# A nanobody against a gene transfer agent family protein

The surface this nanobody covered was a pair of helices and the loop joining them, on a gene transfer agent family protein from *Candidatus* Colimorpha enterica (the sequence may be a single domain). The helices presented a mixture of hydrophobic and charged side chains, and the loop was largely polar. All structures and effects on binding described here were computed, and none was tested by experiment.

Target sequence: MTAADTKGLEIPDCVIPLCINGKEFRLYATSGLSDTLVALAEEAVRLSVLTKDGNRSSVTVKFLERAIDGILGDGAVDGIFGEREPDICGLCDIVTYIAAEFADYGKMRLDRMARIGGDAE

Starting nanobody: QVQLQESGGGLVQPGGSLRLSCAASGSISSIDILGWYRQVPGKERELVATIDSDDDTDFADSARGRFTISRGNAKNTVYLQMNNLKPEDTAVYYCWSLTFRGHFSTTWGQGTQVTVSS

The predicted pose of the binder on its target:
Amino acid sequence: MTAADTKGLEIPDCVIPLCINGKEFRLYATSGLSDTLVALAEEAVRLSVLTKDGNRSSVTVKFLERAIDGILGDGAVDGIFGEREPDICGLCDIVTYIAAEFADYGKMRLDRMARIGGDAE
Amino acid sequence: QVQLQESGGGLVQPGGSLRLSCAASGSISSIDILGWYRQVPGKERELVATIDSDDDTDFADSARGRFTISRGNAKNTVYLQMNNLKPEDTAVYYCWSLTFRGHFSTTWGQGTQVTVSS
């Protein structure tokens, strides 16, 4: 049996295109991404209670930078912010955007399945 | 796999000092943050202090000015110097590590008891 005789499903890599401050990124919607985003948000909240001399701690900023680079690719945060220093608000906005785009992608796939069954009602 | 081992806990009088140690082993090159939590029985663990791979340190309000965190000569060892101890510092202190490159994970030590009592 040759490959030409076999009709199969190629399981696609789920890639969600993102645009952040005019920069394009590819979000790989792996099975662990949802858990990663939840854990990231929970840990950022926990770290945010720390301060340095009474000011907002740098550990939360550094954590978010590294986590976003882990999700979007090395250097992503630097590309988004350019010459500006990353700040907590901008980094949180990026995480929120990623989570929203991932959720919308999942909803779109479920809506497609619901259309298969829609004639029954 | 990261393993953490604490030492240095004990009994001390109010106003005294203790130095806690944490030795990390295993996949230590993946560790992004090392730090200390503490837990009073019946309460949730609370974060006390952290040190990152650049040796930047951050503290909870309850610890600032009294505690310092530092790295030993080997990058896999972290110290929590606790000065001017108060009865409310009595807790089990846990060394804790955070890795967030590739896979998000946390690892906890077994804990060491600190008791501040006259």

Residues are numbered sequentially along each chain, not by an antibody scheme. Each variant was built on the baseline, the best design up to that point, and compared with it. Substitutions always refer to the binder.

## CDR2 along the target's loop

The first substitution was Phe59Trp. Binder Phe59 formed a backbone-to-backbone hydrogen bond with target Thr51. With Phe59Trp, the predicted association deteriorated, so the baseline stayed. The tryptophan kept that bond and added contact with target Lys52, so its contacts did not explain the decline.

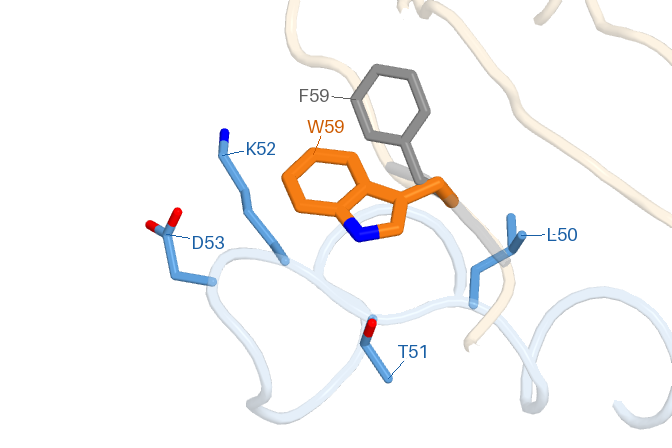
Phe59Trp beside target Leu50, Thr51, Lys52 and Asp53, with the old side chain in gray, the new one in orange and target residues in blue. Each close-up shows one of several predicted models, with close polar atoms joined by dashes; the description keeps to bonds found in a majority of the models.

Asp56Tyr + Phe104Asn changed a CDR2 aspartate that formed a salt bridge with target Lys62 and a CDR3 ring that rested on target Ala39, Glu43 and Phe63. For predicted binding, the pair was harmful and was dropped. No reliable pose emerged. Losing either a charge pair or hydrophobic cover could have been responsible.

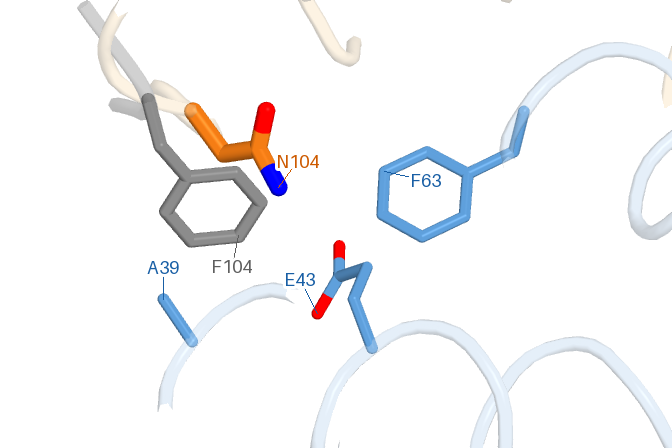
Phe104Asn near target Ala39, Glu43 and Phe63.

Asp58Phe + Phe59His altered two neighbors. Binder Asp58 lay against target Leu50 and Val59 and hydrogen-bonded to target Ser57 and the Val59 backbone, while binder Phe59 bonded to target Thr51. The pair greatly weakened modeled binding and was discarded. The binder's placement became uncertain. A phenyl ring cannot replace a carboxylate's hydrogen bonds, though the histidine may also have contributed.

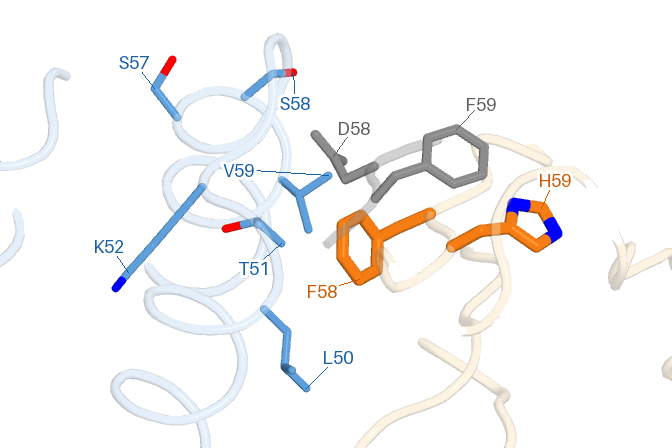
Asp58Phe + Phe59His among target Leu50, Thr51, Lys52, Ser57, Ser58 and Val59.

Phe59Ile revisited the residue whose backbone met target Thr51. Adding it was expected to make binding weaker, and phenylalanine stayed. The complex could not be modeled with confidence. Isoleucine has the same backbone groups, so its branched side chain may have fitted the local structure less well.

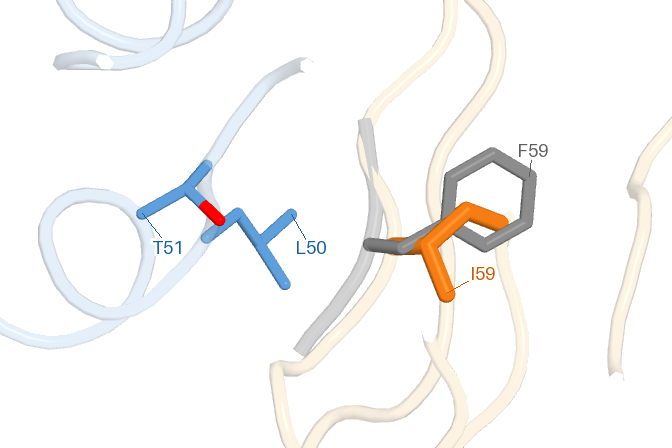
Phe59Ile, laid onto the baseline's pose, near target Leu50 and Thr51.

## Around target Lys62 and Arg66

In Ser53Thr + Thr99Lys, the serine had hydrogen-bonded to target Arg66, and the threonine had no consistent partner on the target. With these substitutions, the modeled association seemed to hold, and the baseline was unchanged. Binder Thr53 kept the bond, as its hydroxyl would allow, and Lys99 made no steady contact either.

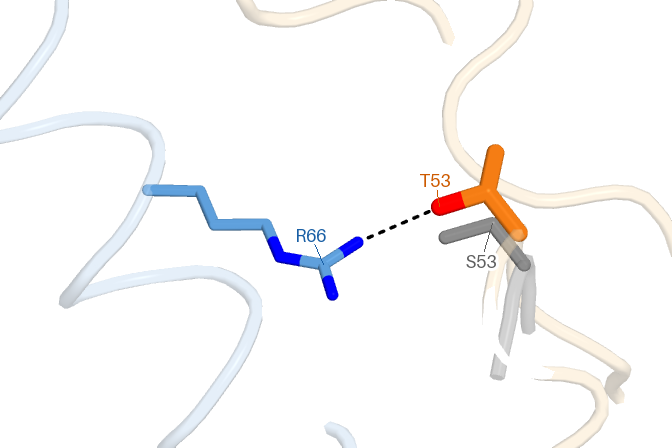
Ser53Thr beside target Arg66.

Asp54Trp replaced an aspartate that formed a salt bridge with target Lys62. For predicted binding, it was very harmful and was not kept. No dependable pose was found. A bulky, uncharged ring was probably a poor partner for this positively charged patch.

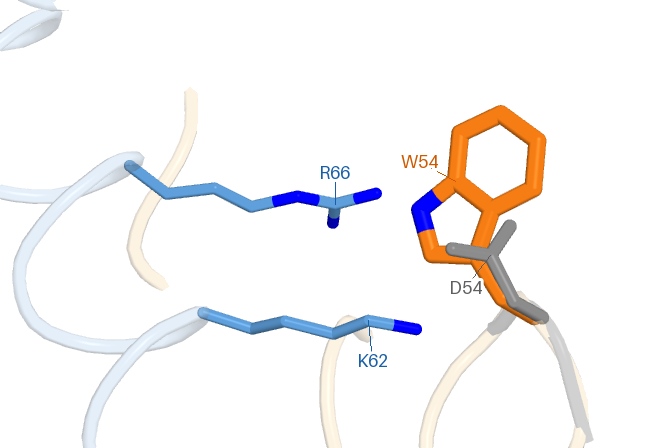
Asp54Trp, laid onto the baseline's pose, near target Lys62 and Arg66.

Asp52Asn changed another aspartate paired with target Lys62. It improved computed binding and became part of the baseline. The asparagine lay against target Val59 instead. Binder Asp32 and Ile33 gained contact with target Phe63, and Ile33 also reached target Leu47, while binder Phe100 lost target Arg66 and binder Phe104 lost target Phe63. With binder aspartates 52, 54 and 56 all initially sharing one lysine, removing a charge may have eased repulsion while preserving shape.

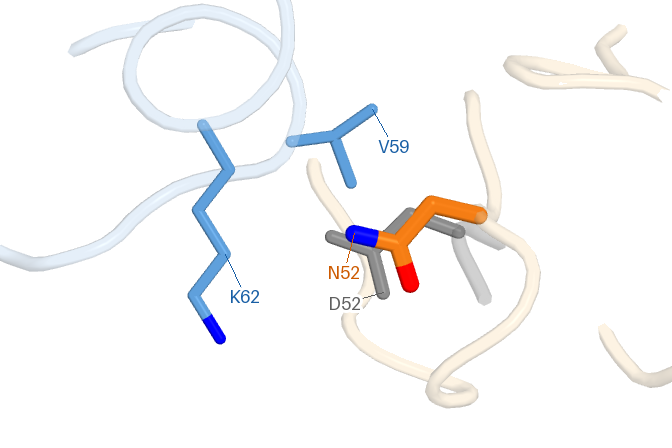
Asp52Asn beside target Val59 and Lys62.

## The hydrophobic helical face and the adjoining loop

Ile33Leu + Asp58Ser came next. Binder Ile33, in CDR1, touched target Leu47, Val59 and Phe63. Binder Asp58 now hydrogen-bonded to target Ser58 and the backbone of target Val59 and Thr60. Adding the pair was predicted to make binding much weaker, and it was rejected. The pose shifted, leaving binder Leu33 against target Glu43 and binder Ser58 only grazing target Leu47. Both original sets of contacts were lost, so neither substitution could be singled out.

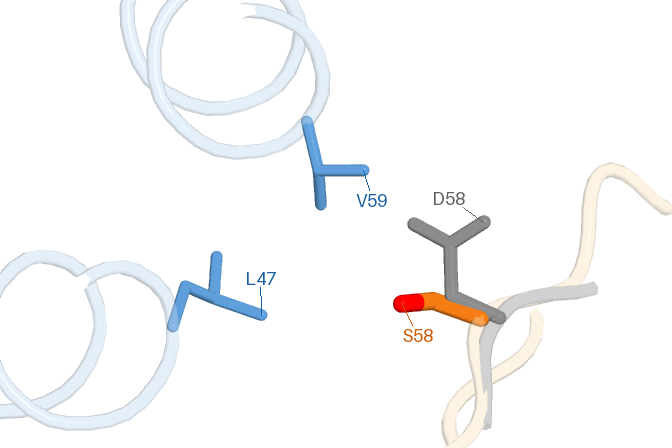
Asp58Ser near target Leu47 and Val59, with the old binder laid onto the new pose.

Asp58Leu + Phe104Ile changed that same hydrogen-bonding aspartate and the ring now lying on target Ala39, Leu40 and Glu43. With this pair, the computed association deteriorated sharply, and the baseline stood. The model settled on no clear pose. Leucine is close to aspartate in shape but has no polar side-chain atoms, a plausible cost that could not be separated from the change at binder position 104.

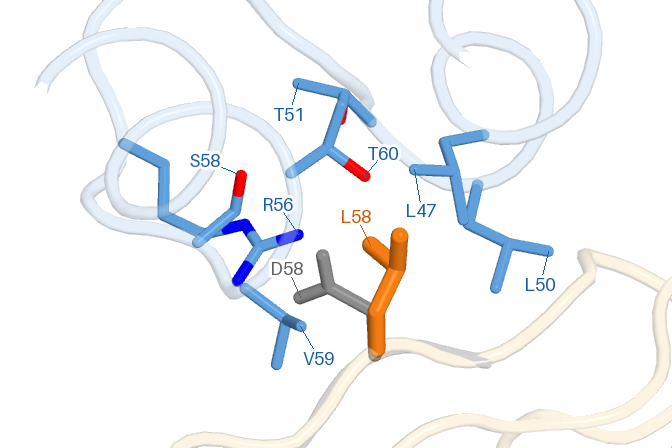
Asp58Leu, laid onto the baseline's pose, among target Leu47, Leu50, Thr51, Arg56, Ser58, Val59 and Thr60.

Leu98Gly removed a CDR3 side chain that sat against target Glu43 and Phe63. For modeled binding, this was severely harmful, and leucine was retained. The binder no longer had a well-defined position. Glycine probably left a gap beside the target's ring and may have loosened CDR3.

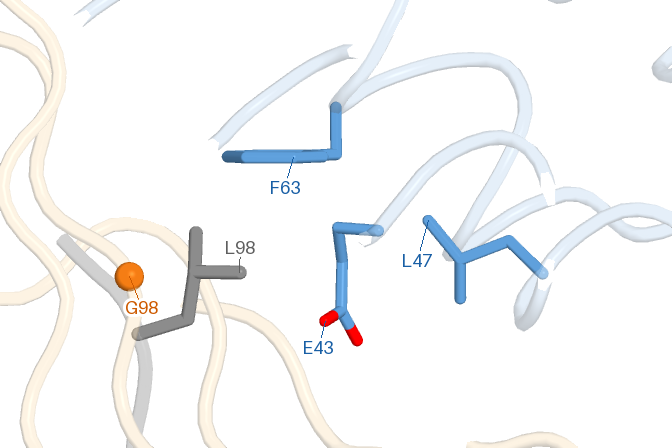
Leu98Gly near target Glu43, Leu47 and Phe63.

Ile33Phe + Phe104Leu enlarged the residue touching target Leu47, Val59 and Phe63 and shrank the one on target Ala39, Leu40 and Glu43. The combination strongly weakened predicted binding and was set aside. No trustworthy pose resulted. A ring at binder position 33 may have crowded the hydrophobic patch, but neither change was made alone.

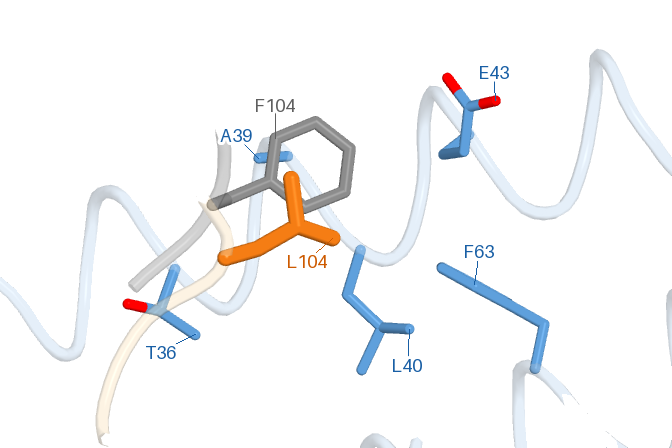
Phe104Leu near target Thr36, Ala39, Leu40, Glu43 and Phe63.

## The charged patch and the surfaces beside it

Asp54Glu + Phe104Trp enlarged two side chains. Binder Asp54 by now paired with target Arg66, and binder Phe104 still covered target Ala39, Leu40 and Glu43. Adding both was expected to make binding tighter, and this variant became the baseline. Binder Glu54 formed salt bridges with both Lys62 and Arg66 of the target, while binder Trp104 kept the old contacts and reached target Phe63. Greater reach with similar chemistry may have helped at either site.

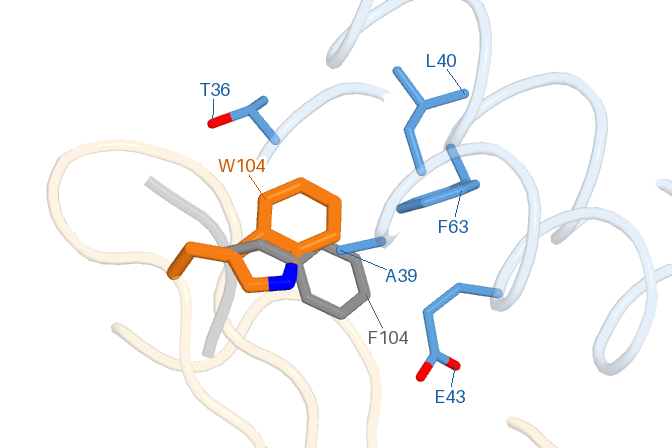
Phe104Trp beside target Thr36, Ala39, Leu40, Glu43 and Phe63.

In Asp56Ile + Phe100Thr, the aspartate had only brushed target Ser58, Val59 and Lys62, whereas the phenylalanine lay on target Phe63 and Arg66. With the pair, the predicted association deteriorated badly, and neither was kept. The pose was unresolved. Losing the large ring seemed the likelier cause, given its closer contact, although the aspartate's charge could also have mattered.

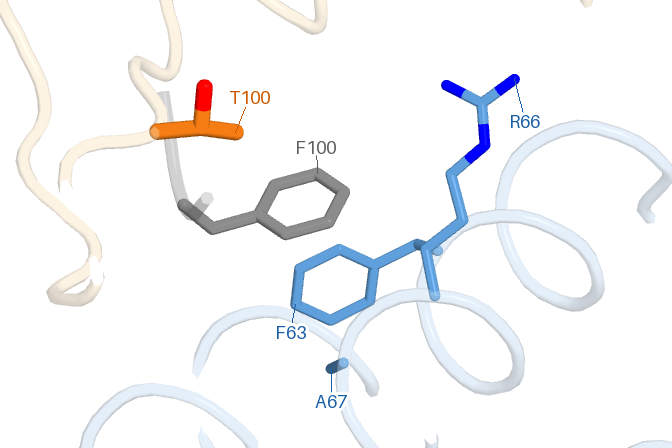
Phe100Thr, laid onto the baseline's pose, near target Phe63, Arg66 and Ala67.

Ser53Gln + Asp58His changed the serine bonded to target Arg66 and the aspartate nestled in the target's loop, where it hydrogen-bonded to Ser57, Ser58 and the backbone of Lys52, Ser58 and Val59. For computed binding, the pair was very harmful and was dropped. No convincing pose was obtained. Histidine, larger and without a negative charge, probably could not reproduce that network.

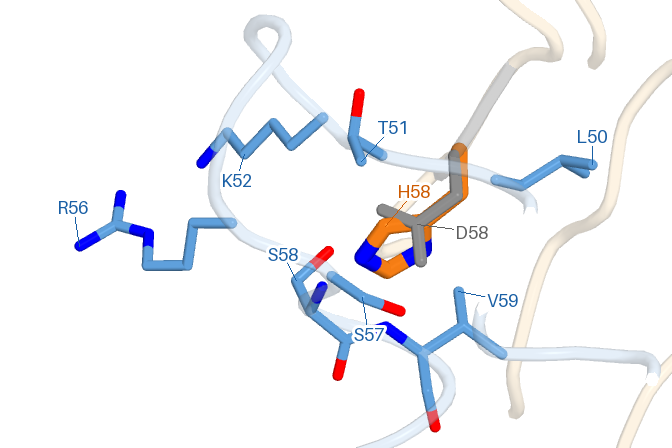
Asp58His, laid onto the baseline's pose, among target Leu50, Thr51, Lys52, Arg56, Ser57, Ser58 and Val59.

Ser53Gln alone then replaced the serine bonded to target Arg66. It had essentially no effect on predicted binding, and the baseline stayed. The glutamine made no lasting target contact, so the serine's bond appeared dispensable. This also pointed to Asp58His as the main problem in the preceding pair.

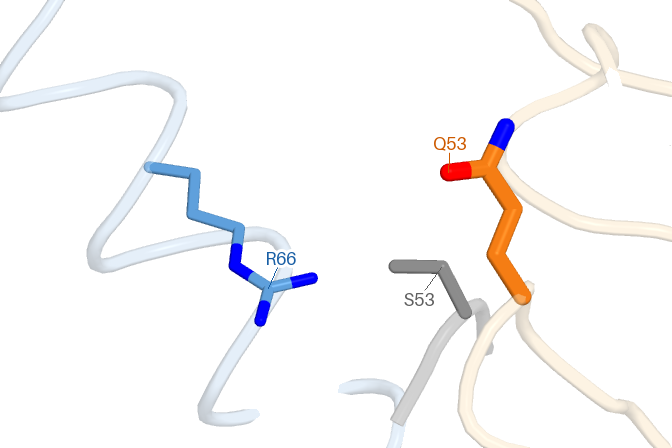
Ser53Gln near target Arg66.

## The target's loop and the area around Phe63

Phe59Trp + Trp104Leu combined changes at the residue bonded to target Thr51 and the one covering target Ala39, Leu40, Glu43 and Phe63. Adding them was predicted to make binding tighter, and both entered the baseline. Binder Trp59 kept the backbone bond and touched target Asp53, while binder Leu104 kept all but target Phe63. Binder Asp55 also gained a backbone hydrogen bond to target Arg56. Each new residue had appeared earlier in an unfavorable variant, so the surrounding sequence probably mattered, and neither could be credited alone.

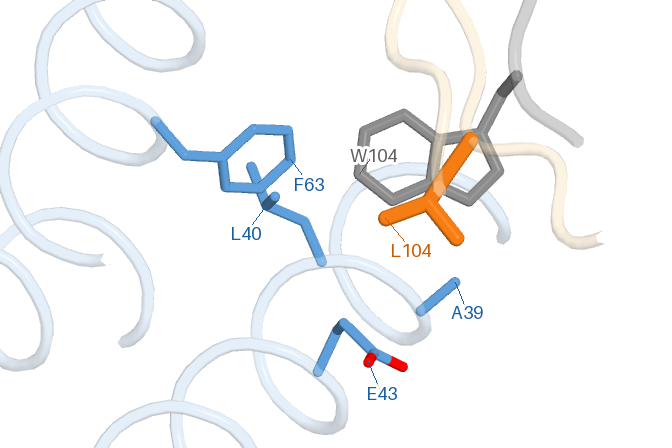
Trp104Leu beside target Ala39, Leu40, Glu43 and Phe63.

Thr50Val + Asp58Phe changed a threonine touching target Leu50 and the aspartate now bonded to target Ser58, Thr60 and the backbone of Val59 and Thr60. With this pair, the modeled association deteriorated greatly, and it was not adopted. Binder Val50 still touched target Leu50. Binder Phe58 lay against target Leu50, Thr51, Lys52 and Val59 but made no hydrogen bonds. Salt bridges also rearranged, yet the lost bonds seemed the likeliest cost.

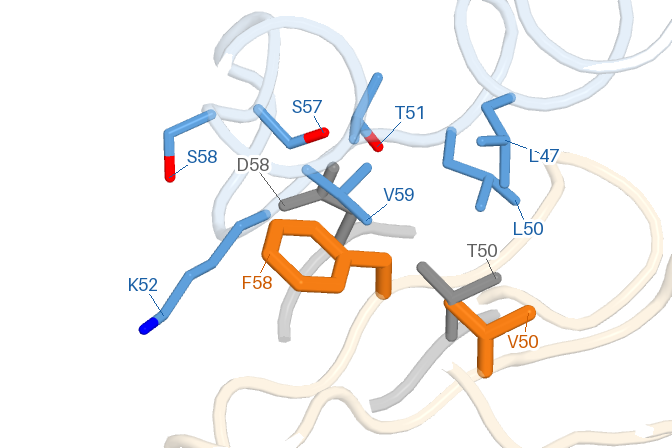
Thr50Val + Asp58Phe among target Leu47, Leu50, Thr51, Lys52, Ser57, Ser58 and Val59.

Asp58Asn + Leu98Asn put amides in place of that aspartate and the leucine against target Glu43 and Phe63. For predicted binding, the pair was severely harmful and was discarded. The binder could not be placed reliably. Asparagine at binder position 58 traded an accepting oxygen for a donor group, and at 98 it put a polar group where hydrophobic contact had been. Either could have sufficed.

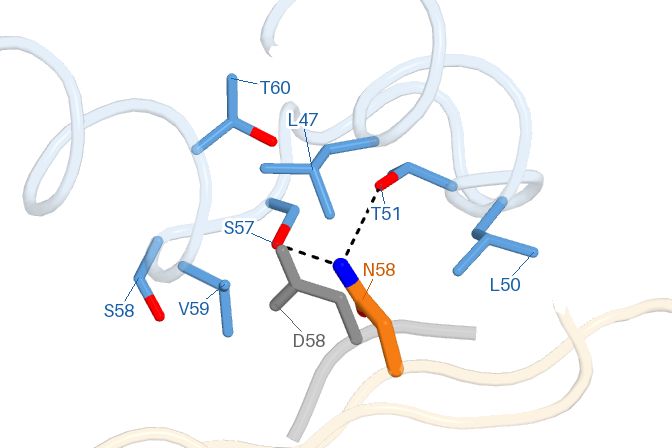
Asp58Asn among target Leu47, Leu50, Thr51, Ser57, Ser58, Val59 and Thr60.

Asp32Tyr replaced a CDR1 residue touching target Phe63. It greatly weakened computed binding, so the aspartate stayed. The tyrosine touched target Phe63 and Arg66, while binder Asp55, Asp56 and Asp58 lost some contacts with the target's loop and Asp58 gained others. The contacts gave no clear explanation, though losing negative charge near the arginine may have contributed.

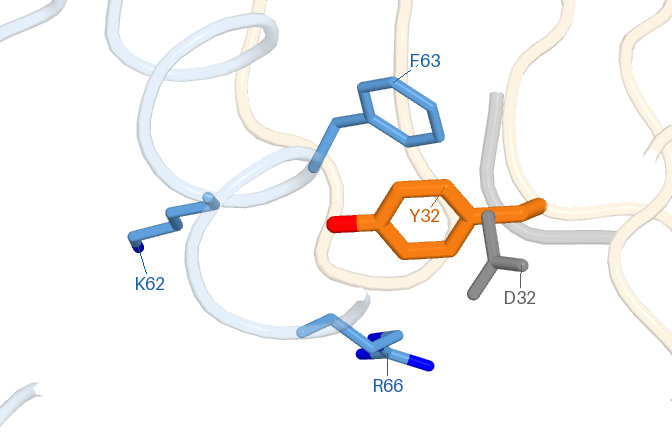
Asp32Tyr near target Lys62, Phe63 and Arg66.

## The resulting design

The best design differed from the start by Asp52Asn + Asp54Glu + Phe59Trp + Phe104Leu. It was predicted to bind far better, with a confidently modeled interface.

Final nanobody: QVQLQESGGGLVQPGGSLRLSCAASGSISSIDILGWYRQVPGKERELVATINSEDDTDWADSARGRFTISRGNAKNTVYLQMNNLKPEDTAVYYCWSLTFRGHLSTTWGQGTQVTVSS

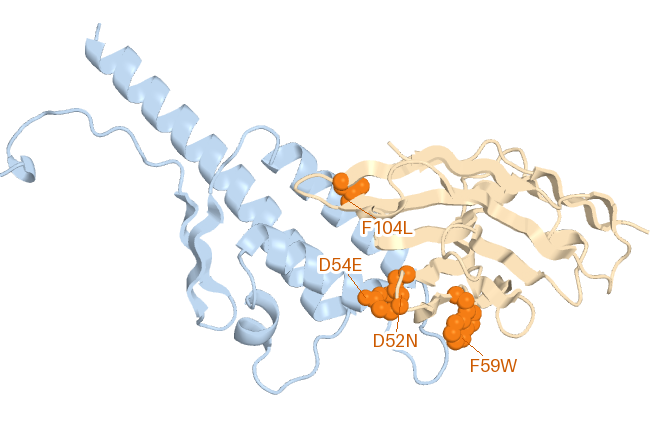
The whole final complex, with the target in pale blue, the binder in pale orange and side chains that differ from the start as orange spheres.

## What the target asked of a binder

The predictions favored aspartate at binder position 58, accepting hydrogen bonds where the target's loop met the helix at Ser58, Val59 and Thr60. Every variant replacing it fared far worse, although each also carried a second substitution. Beside it, binder position 59 bonded to target Thr51 through its backbone and held an aromatic residue in every baseline, with tryptophan's value depending on context.

On the helices, the models favored hydrophobic cover around target Phe63 from binder Ile33, Leu98 and Phe100, with the most direct evidence for Leu98. Binder position 104 accommodated phenylalanine, tryptophan or leucine over target Ala39, Leu40 and Glu43.

Near target Lys62 and Arg66, the predictions favored an acid at binder position 54, a neutral asparagine at 52, and keeping Asp32. Binder Asp56 also paired with target Lys62, but was never changed alone. Binder positions 53 and 99 tolerated the changes tried.

The modeled results argued against bulky aromatics at binder positions 32 and 54, against stripping the side chain from 98, and against trading the hydrogen bonds at 58 for hydrophobic contact.